A lone arginine stands out from the acidic side chains of this site on the Hypervirulence associated protein TUDOR domain-containing protein from Penicillium. The binder is a helical miniprotein of 90 residues that meets these strands and loops with its fourth and fifth helices. All structures and effects on binding described here are computed predictions, not laboratory measurements.

Target sequence: MSDNEVTDKHGNVINYGDYVSTKIRGGTHEGRVEEVITDLQRAEEVGVKNPPKIRFENKDGKMVAHNPGTLEVDETE

Starting binder sequence: SLIAELLRRLGSPEAIAKFILKVMAGLSKEERKRLSREIARAFVELGFSKESINEMLKYAMKEAKSEEEFEFARKALRRAYKAVRAAEAQ

Each round alters the baseline, the best design so far, and is compared with it.

The first round is E51D+R78G. The binder's Glu51 lies near the like-charged target Asp3. Its Arg78, on helix 5, hydrogen-bonds to the target's Val13 backbone and Asn15 and forms salt bridges with target Asp18 and Glu75. Predicted affinity decreases, and the variant cannot be placed reliably on the target. Glycine removes that whole network and tends to destabilize helices, making it the likelier culprit, though the substitutions are not separated.

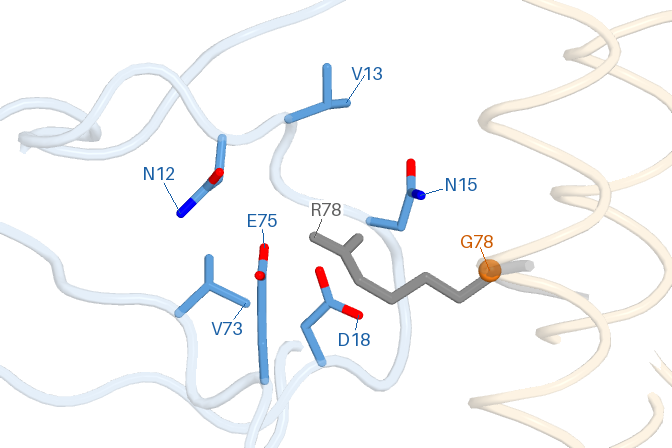
R78G near target Val13, Asn15, Asp18 and Glu75, with the old side chain gray, the new one orange and target residues blue. The close-ups each come from a single predicted structure, whose polar contacts are dashed; the text goes by what most predictions agree on, which may be fewer bonds.

R78K alone addresses the same arginine and its polar network. Predicted affinity increases greatly, and this becomes the baseline. Lysine keeps both hydrogen bonds and the Asp18 salt bridge, gives up target Glu75, and packs against Asn15 instead of Asp18. Its compact charged tip may fit among these partners better than a broad guanidinium group.

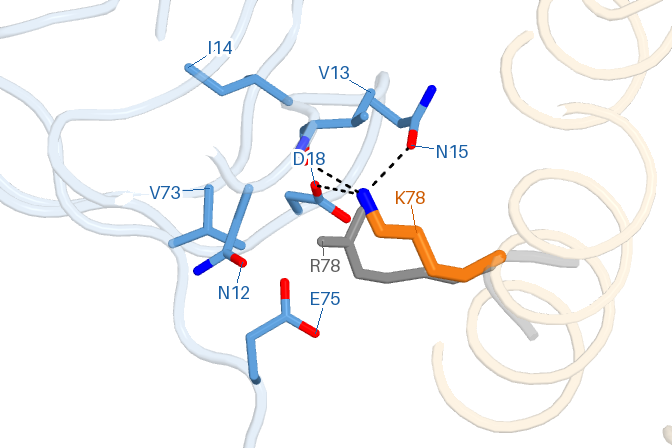
R78K with target Val13, Asn15, Asp18 and Glu75.

Next comes L57F+K75E. The binder's Leu57, on helix 4, rests against target Asn15, while its Lys75 lies along target Glu77 and hydrogen-bonds to that residue's backbone. The variant scores below the baseline. Phenylalanine reaches both Asn15 and target Tyr16, but the new glutamate only grazes Glu77, and binder Tyr81 stops packing on target Glu5. Putting an acid beside the target's acidic C-terminus plausibly costs more than the ring returns.

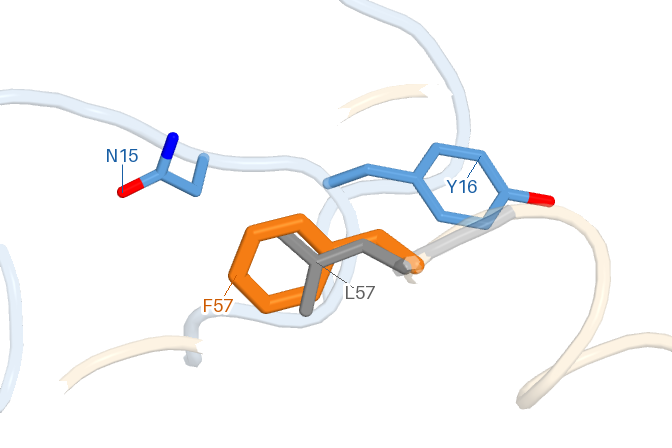
L57F with target Asn15 and Tyr16.

R74P replaces a helix 5 arginine that covers target Gly17 and pairs with Asp18, while lying close to the target's like-charged Arg32. This is expected to be a weaker binder. Proline still touches Gly17, but the salt bridge goes, and binder Glu67 and Phe70 both lose hold of Arg32. Lacking a backbone NH, proline probably distorts the helix that presents them.

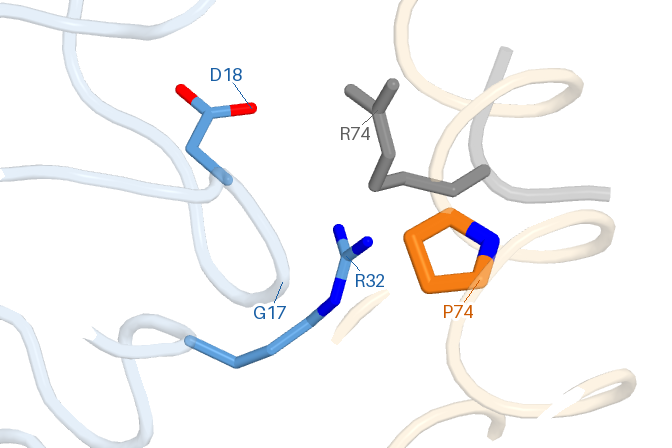
R74P with target Gly17, Asp18 and Arg32.

K75E+K82V changes two binder lysines, Lys75 at target Glu77 and Lys82, which pairs with target Glu75. Predicted affinity decreases sharply. The glutamate again hardly reaches Glu77, and valine finds no lasting partner. Both K75E variants fare poorly, consistent with this acidic tail preferring positive neighbors, although neither isolates the substitution.

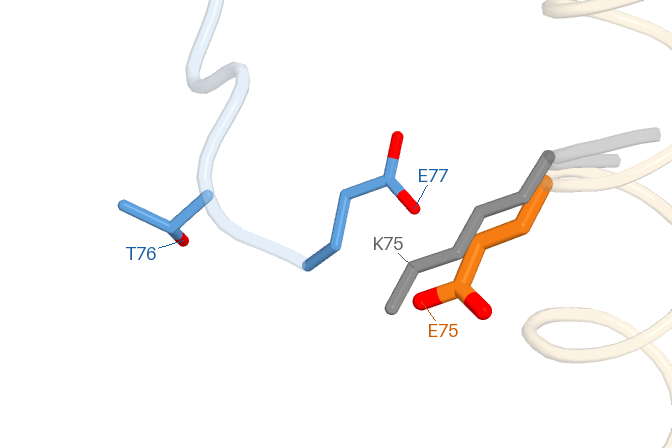
K75E with target Thr76 and Glu77.

With K50Q, the round turns to a helix 4 lysine that forms a salt bridge with target Glu5. The design scores below the baseline. Glutamine settles against target Ser2, and binder Tyr81 no longer packs on Glu5. A neutral amide seems a poor replacement for the charge, which may also hold Glu5 against the tyrosine.

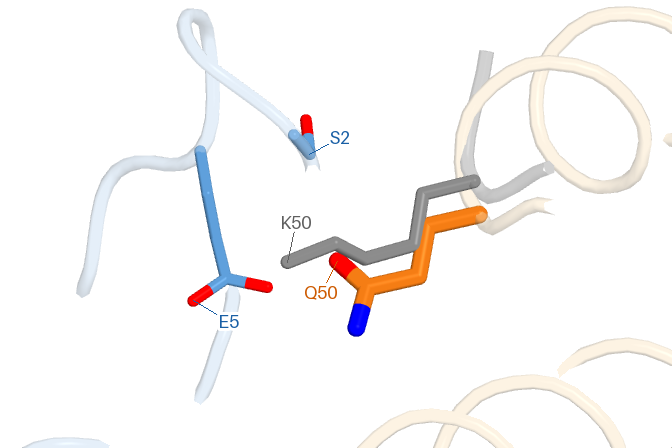
K50Q with target Ser2 and Glu5.

Y81V concerns that binder tyrosine, which hydrogen-bonds to target Glu5 and spreads across Glu5, Val13 and Asn15. A much weaker binder is expected. Valine makes only glancing contact with Val13 and Asn15. Since this is a single substitution, it argues that the ring's reach, its hydroxyl or both matter here.

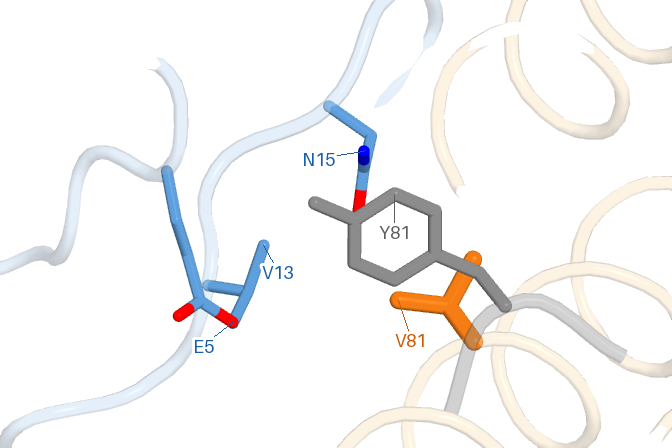
Y81V with target Glu5, Val13 and Asn15.

In F72K+L77I, both binder residues belong to helix 5, and neither has a persistent target contact. Predicted affinity increases, and the pair joins R78K in the baseline. The new side chains also stay clear of the target, so their contacts do not explain the gain. An effect on the binder's own packing or surface is possible.

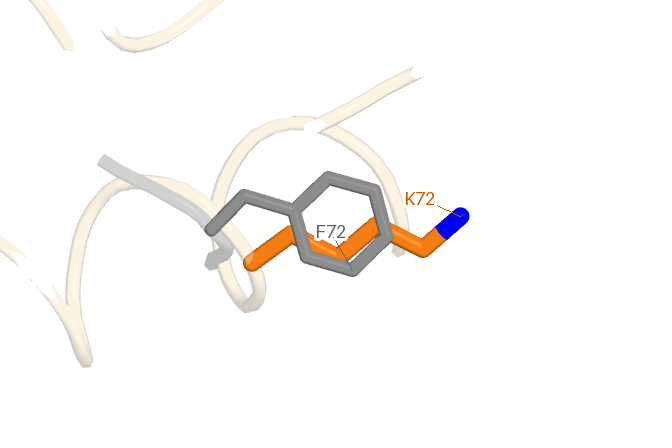
F72K, with no target residue near enough to be drawn.

The following round is K58L+E67Y. Binder Lys58 lies against target Tyr16, and binder Glu67 both packs and forms a salt bridge with target Arg32. The result scores far below the baseline. Leucine scarcely meets Tyr16, while the new tyrosine contacts and hydrogen-bonds to Arg32 without offering a negative charge. Either the shorter reach or the missing ion pair could be responsible.

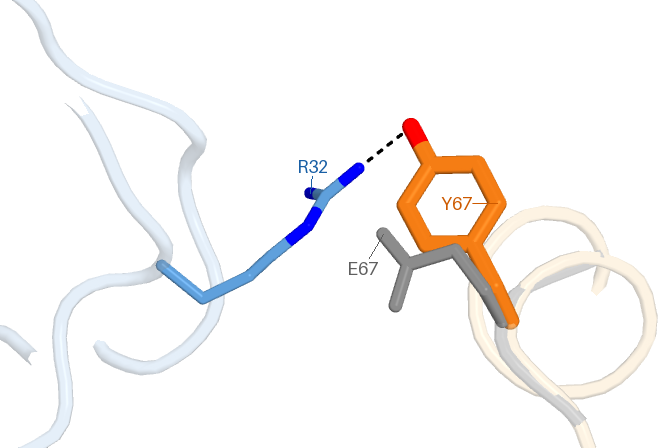
E67Y with target Arg32.

K50I+E71D alters salt bridges at opposite ends of the interface, binder Lys50 with target Glu5 and binder Glu71 with target Arg32. Predicted affinity decreases steeply, and no dependable binding arrangement emerges. Removing the charge at position 50 echoes K50Q, but the shorter acid at 71 may contribute too.

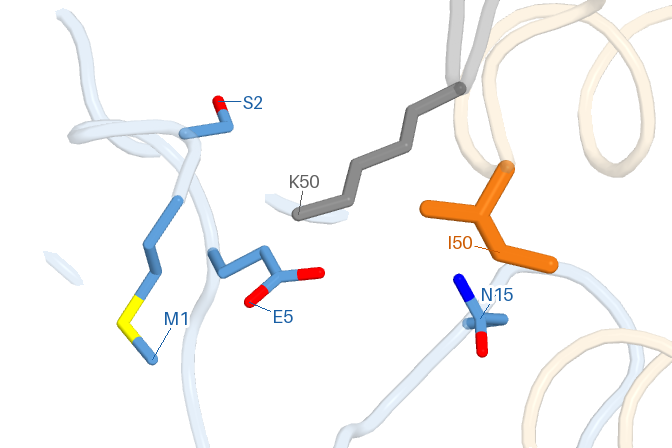
K50I, overlaid on the earlier design's pose, with target Met1, Ser2, Glu5 and Asn15.

Y81Q+R85G involves neighbors one turn apart on helix 5. Both pack on target Glu5 and Val13, the tyrosine hydrogen-bonding to Glu5 and the arginine pairing with its charge. This variant is expected to be a far weaker binder, and its position on the target is uncertain. Losing the ring fits the Y81V result, and glycine presumably exposes the same patch further.

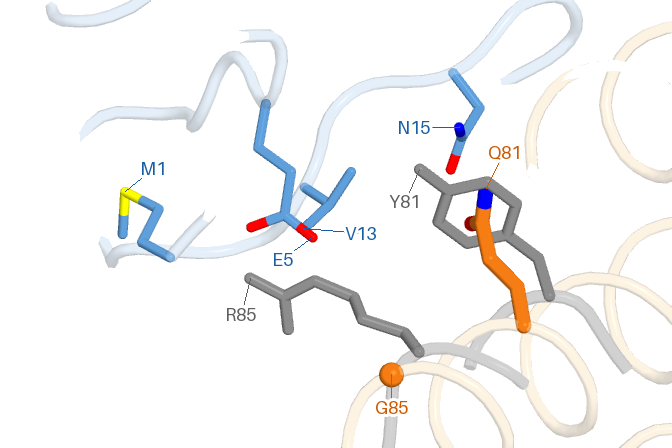
Y81Q+R85G with target Met1, Glu5, Val13 and Asn15.

Then comes L57R+R79H. Binder Leu57 sits on target Asn15, and binder Arg79 in the present baseline forms a salt bridge with target Glu77. There is a large decrease in predicted affinity. Arg57 still touches Asn15, but His79 has no regular partner. Binder Asn54 also loses a hydrogen bond to Asn15, and Lys78 shifts its packing from Asn15 to Asp18. Either substitution might drive the decline.

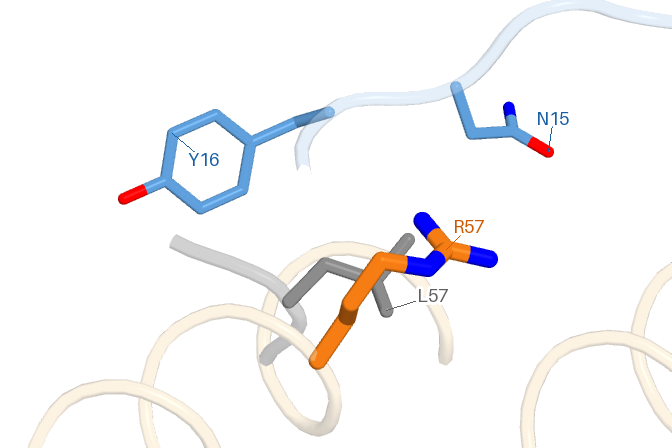
L57R with target Asn15 and Tyr16.

L57V+R79L revisits those two binder positions, with their contacts to target Asn15 and Glu77. Predicted affinity is essentially unchanged, and the baseline stays. Valine packs on target Tyr16 instead, and Leu79 does not engage the target, though binder Lys33 now touches Glu77. The Arg79 salt bridge and Asn54 hydrogen bond disappear here too, so their loss alone cannot explain the previous round. A bulky charge at position 57 becomes the more plausible suspect.

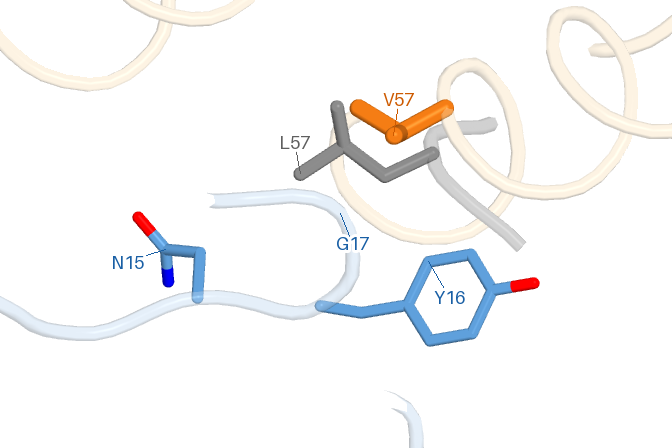
L57V with target Asn15, Tyr16 and Gly17.

L21V+E67D combines a helix 2 leucine that has no stable target contact with the binder glutamate that leans on target Arg32 and pairs with it. The variant scores above the baseline, and both substitutions are carried forward. Val21 remains out of contact, while Asp67 keeps the salt bridge without the packing. A shorter acid may place the charge better, but the gain could equally arise within the binder through Val21.

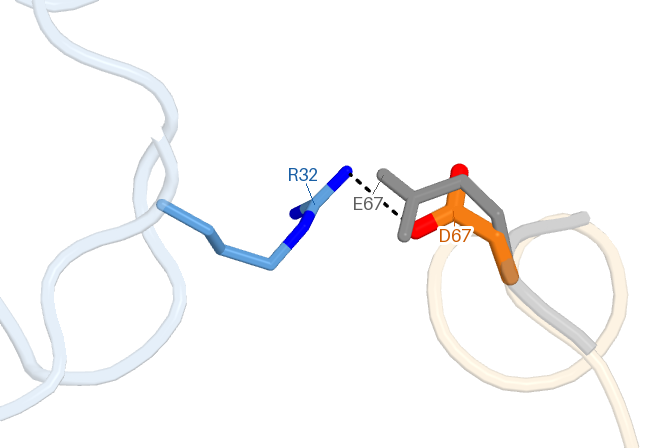
E67D with target Arg32.

In K29R+E51W, binder Lys29 on helix 3 just brushes target Glu77, and binder Glu51 now has no consistent partner. Predicted affinity decreases markedly. Arg29 likewise only brushes Glu77, and Trp51 stays off the target. Elsewhere, binder Ile53 and Asn54 gain contacts at target Asn15 and Tyr16, while Lys50 loses its Glu5 salt bridge, Phe70 leaves Arg32 and Arg74 stops packing on Gly17. The binder appears to shift, perhaps to accommodate the tryptophan.

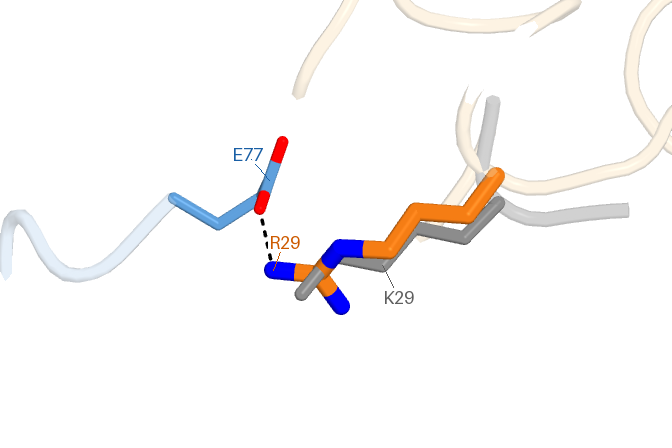
K29R with target Glu77.

K50P+K78R changes binder Lys50, now paired with both target Asp3 and Glu5, and binder Lys78, which bonds to target Val13, Asn15 and Asp18. The design scores far below the baseline, with no trustworthy placement on the target. Restoring arginine reverses an earlier large gain, and proline removes a useful charge while probably straining helix 4, so both may contribute.

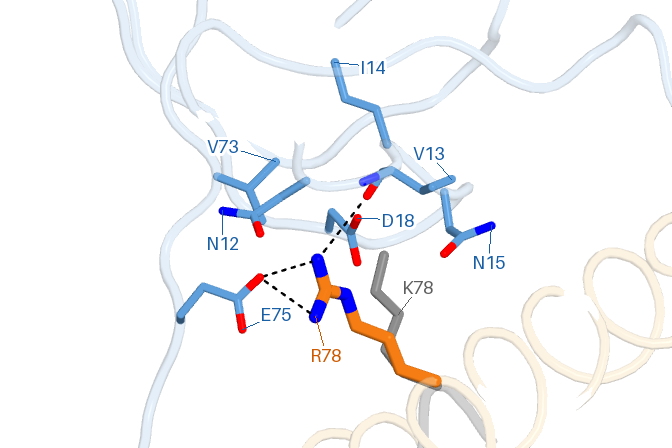
K78R with target Val13, Asn15, Asp18 and Glu75.

The best design overall carries L21V+E67D+F72K+L77I+R78K. It is expected to be a much stronger binder than the starting design, and its interface is modelled with confidence.

Final binder sequence: SLIAELLRRLGSPEAIAKFIVKVMAGLSKEERKRLSREIARAFVELGFSKESINEMLKYAMKEAKSDEEFEKARKAIKRAYKAVRAAEAQ

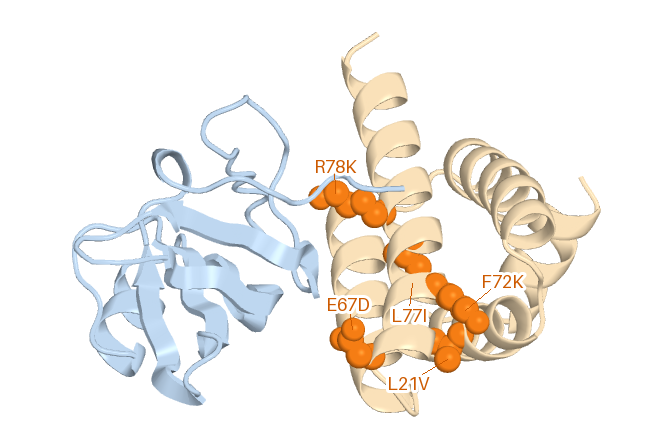
The whole final complex, with the target pale blue, the binder pale orange and side chains that differ from the start as orange spheres.

The predictions favor a binder that answers this target's acids with well-placed positive charges. The clearest preference is lysine over arginine at binder position 78, where it meets the target's Val13 backbone, Asn15 and Asp18. Binder Lys50 serves target Asp3 and Glu5, and Tyr81 covers Glu5, Val13 and Asn15, with Arg85 alongside. Binder Arg74 pairs with target Asp18, while Lys75 and Lys82 attend the acidic tail. Arg79 appears more dispensable.

At target Arg32 the favored charge reverses, with binder Asp67 and Glu71 as its partners and Phe70 packed beside it. Near target Asn15 and Tyr16, a modest aliphatic residue seems to suit binder position 57, flanked by the long side chains of Lys58 and Met61. Many of these preferences rest on paired substitutions and remain tentative. On the modelled evidence, it is best to avoid proline or glycine in the contact helices, an acid facing the target's tail, a neutral residue at binder position 50 and a small side chain in place of Tyr81.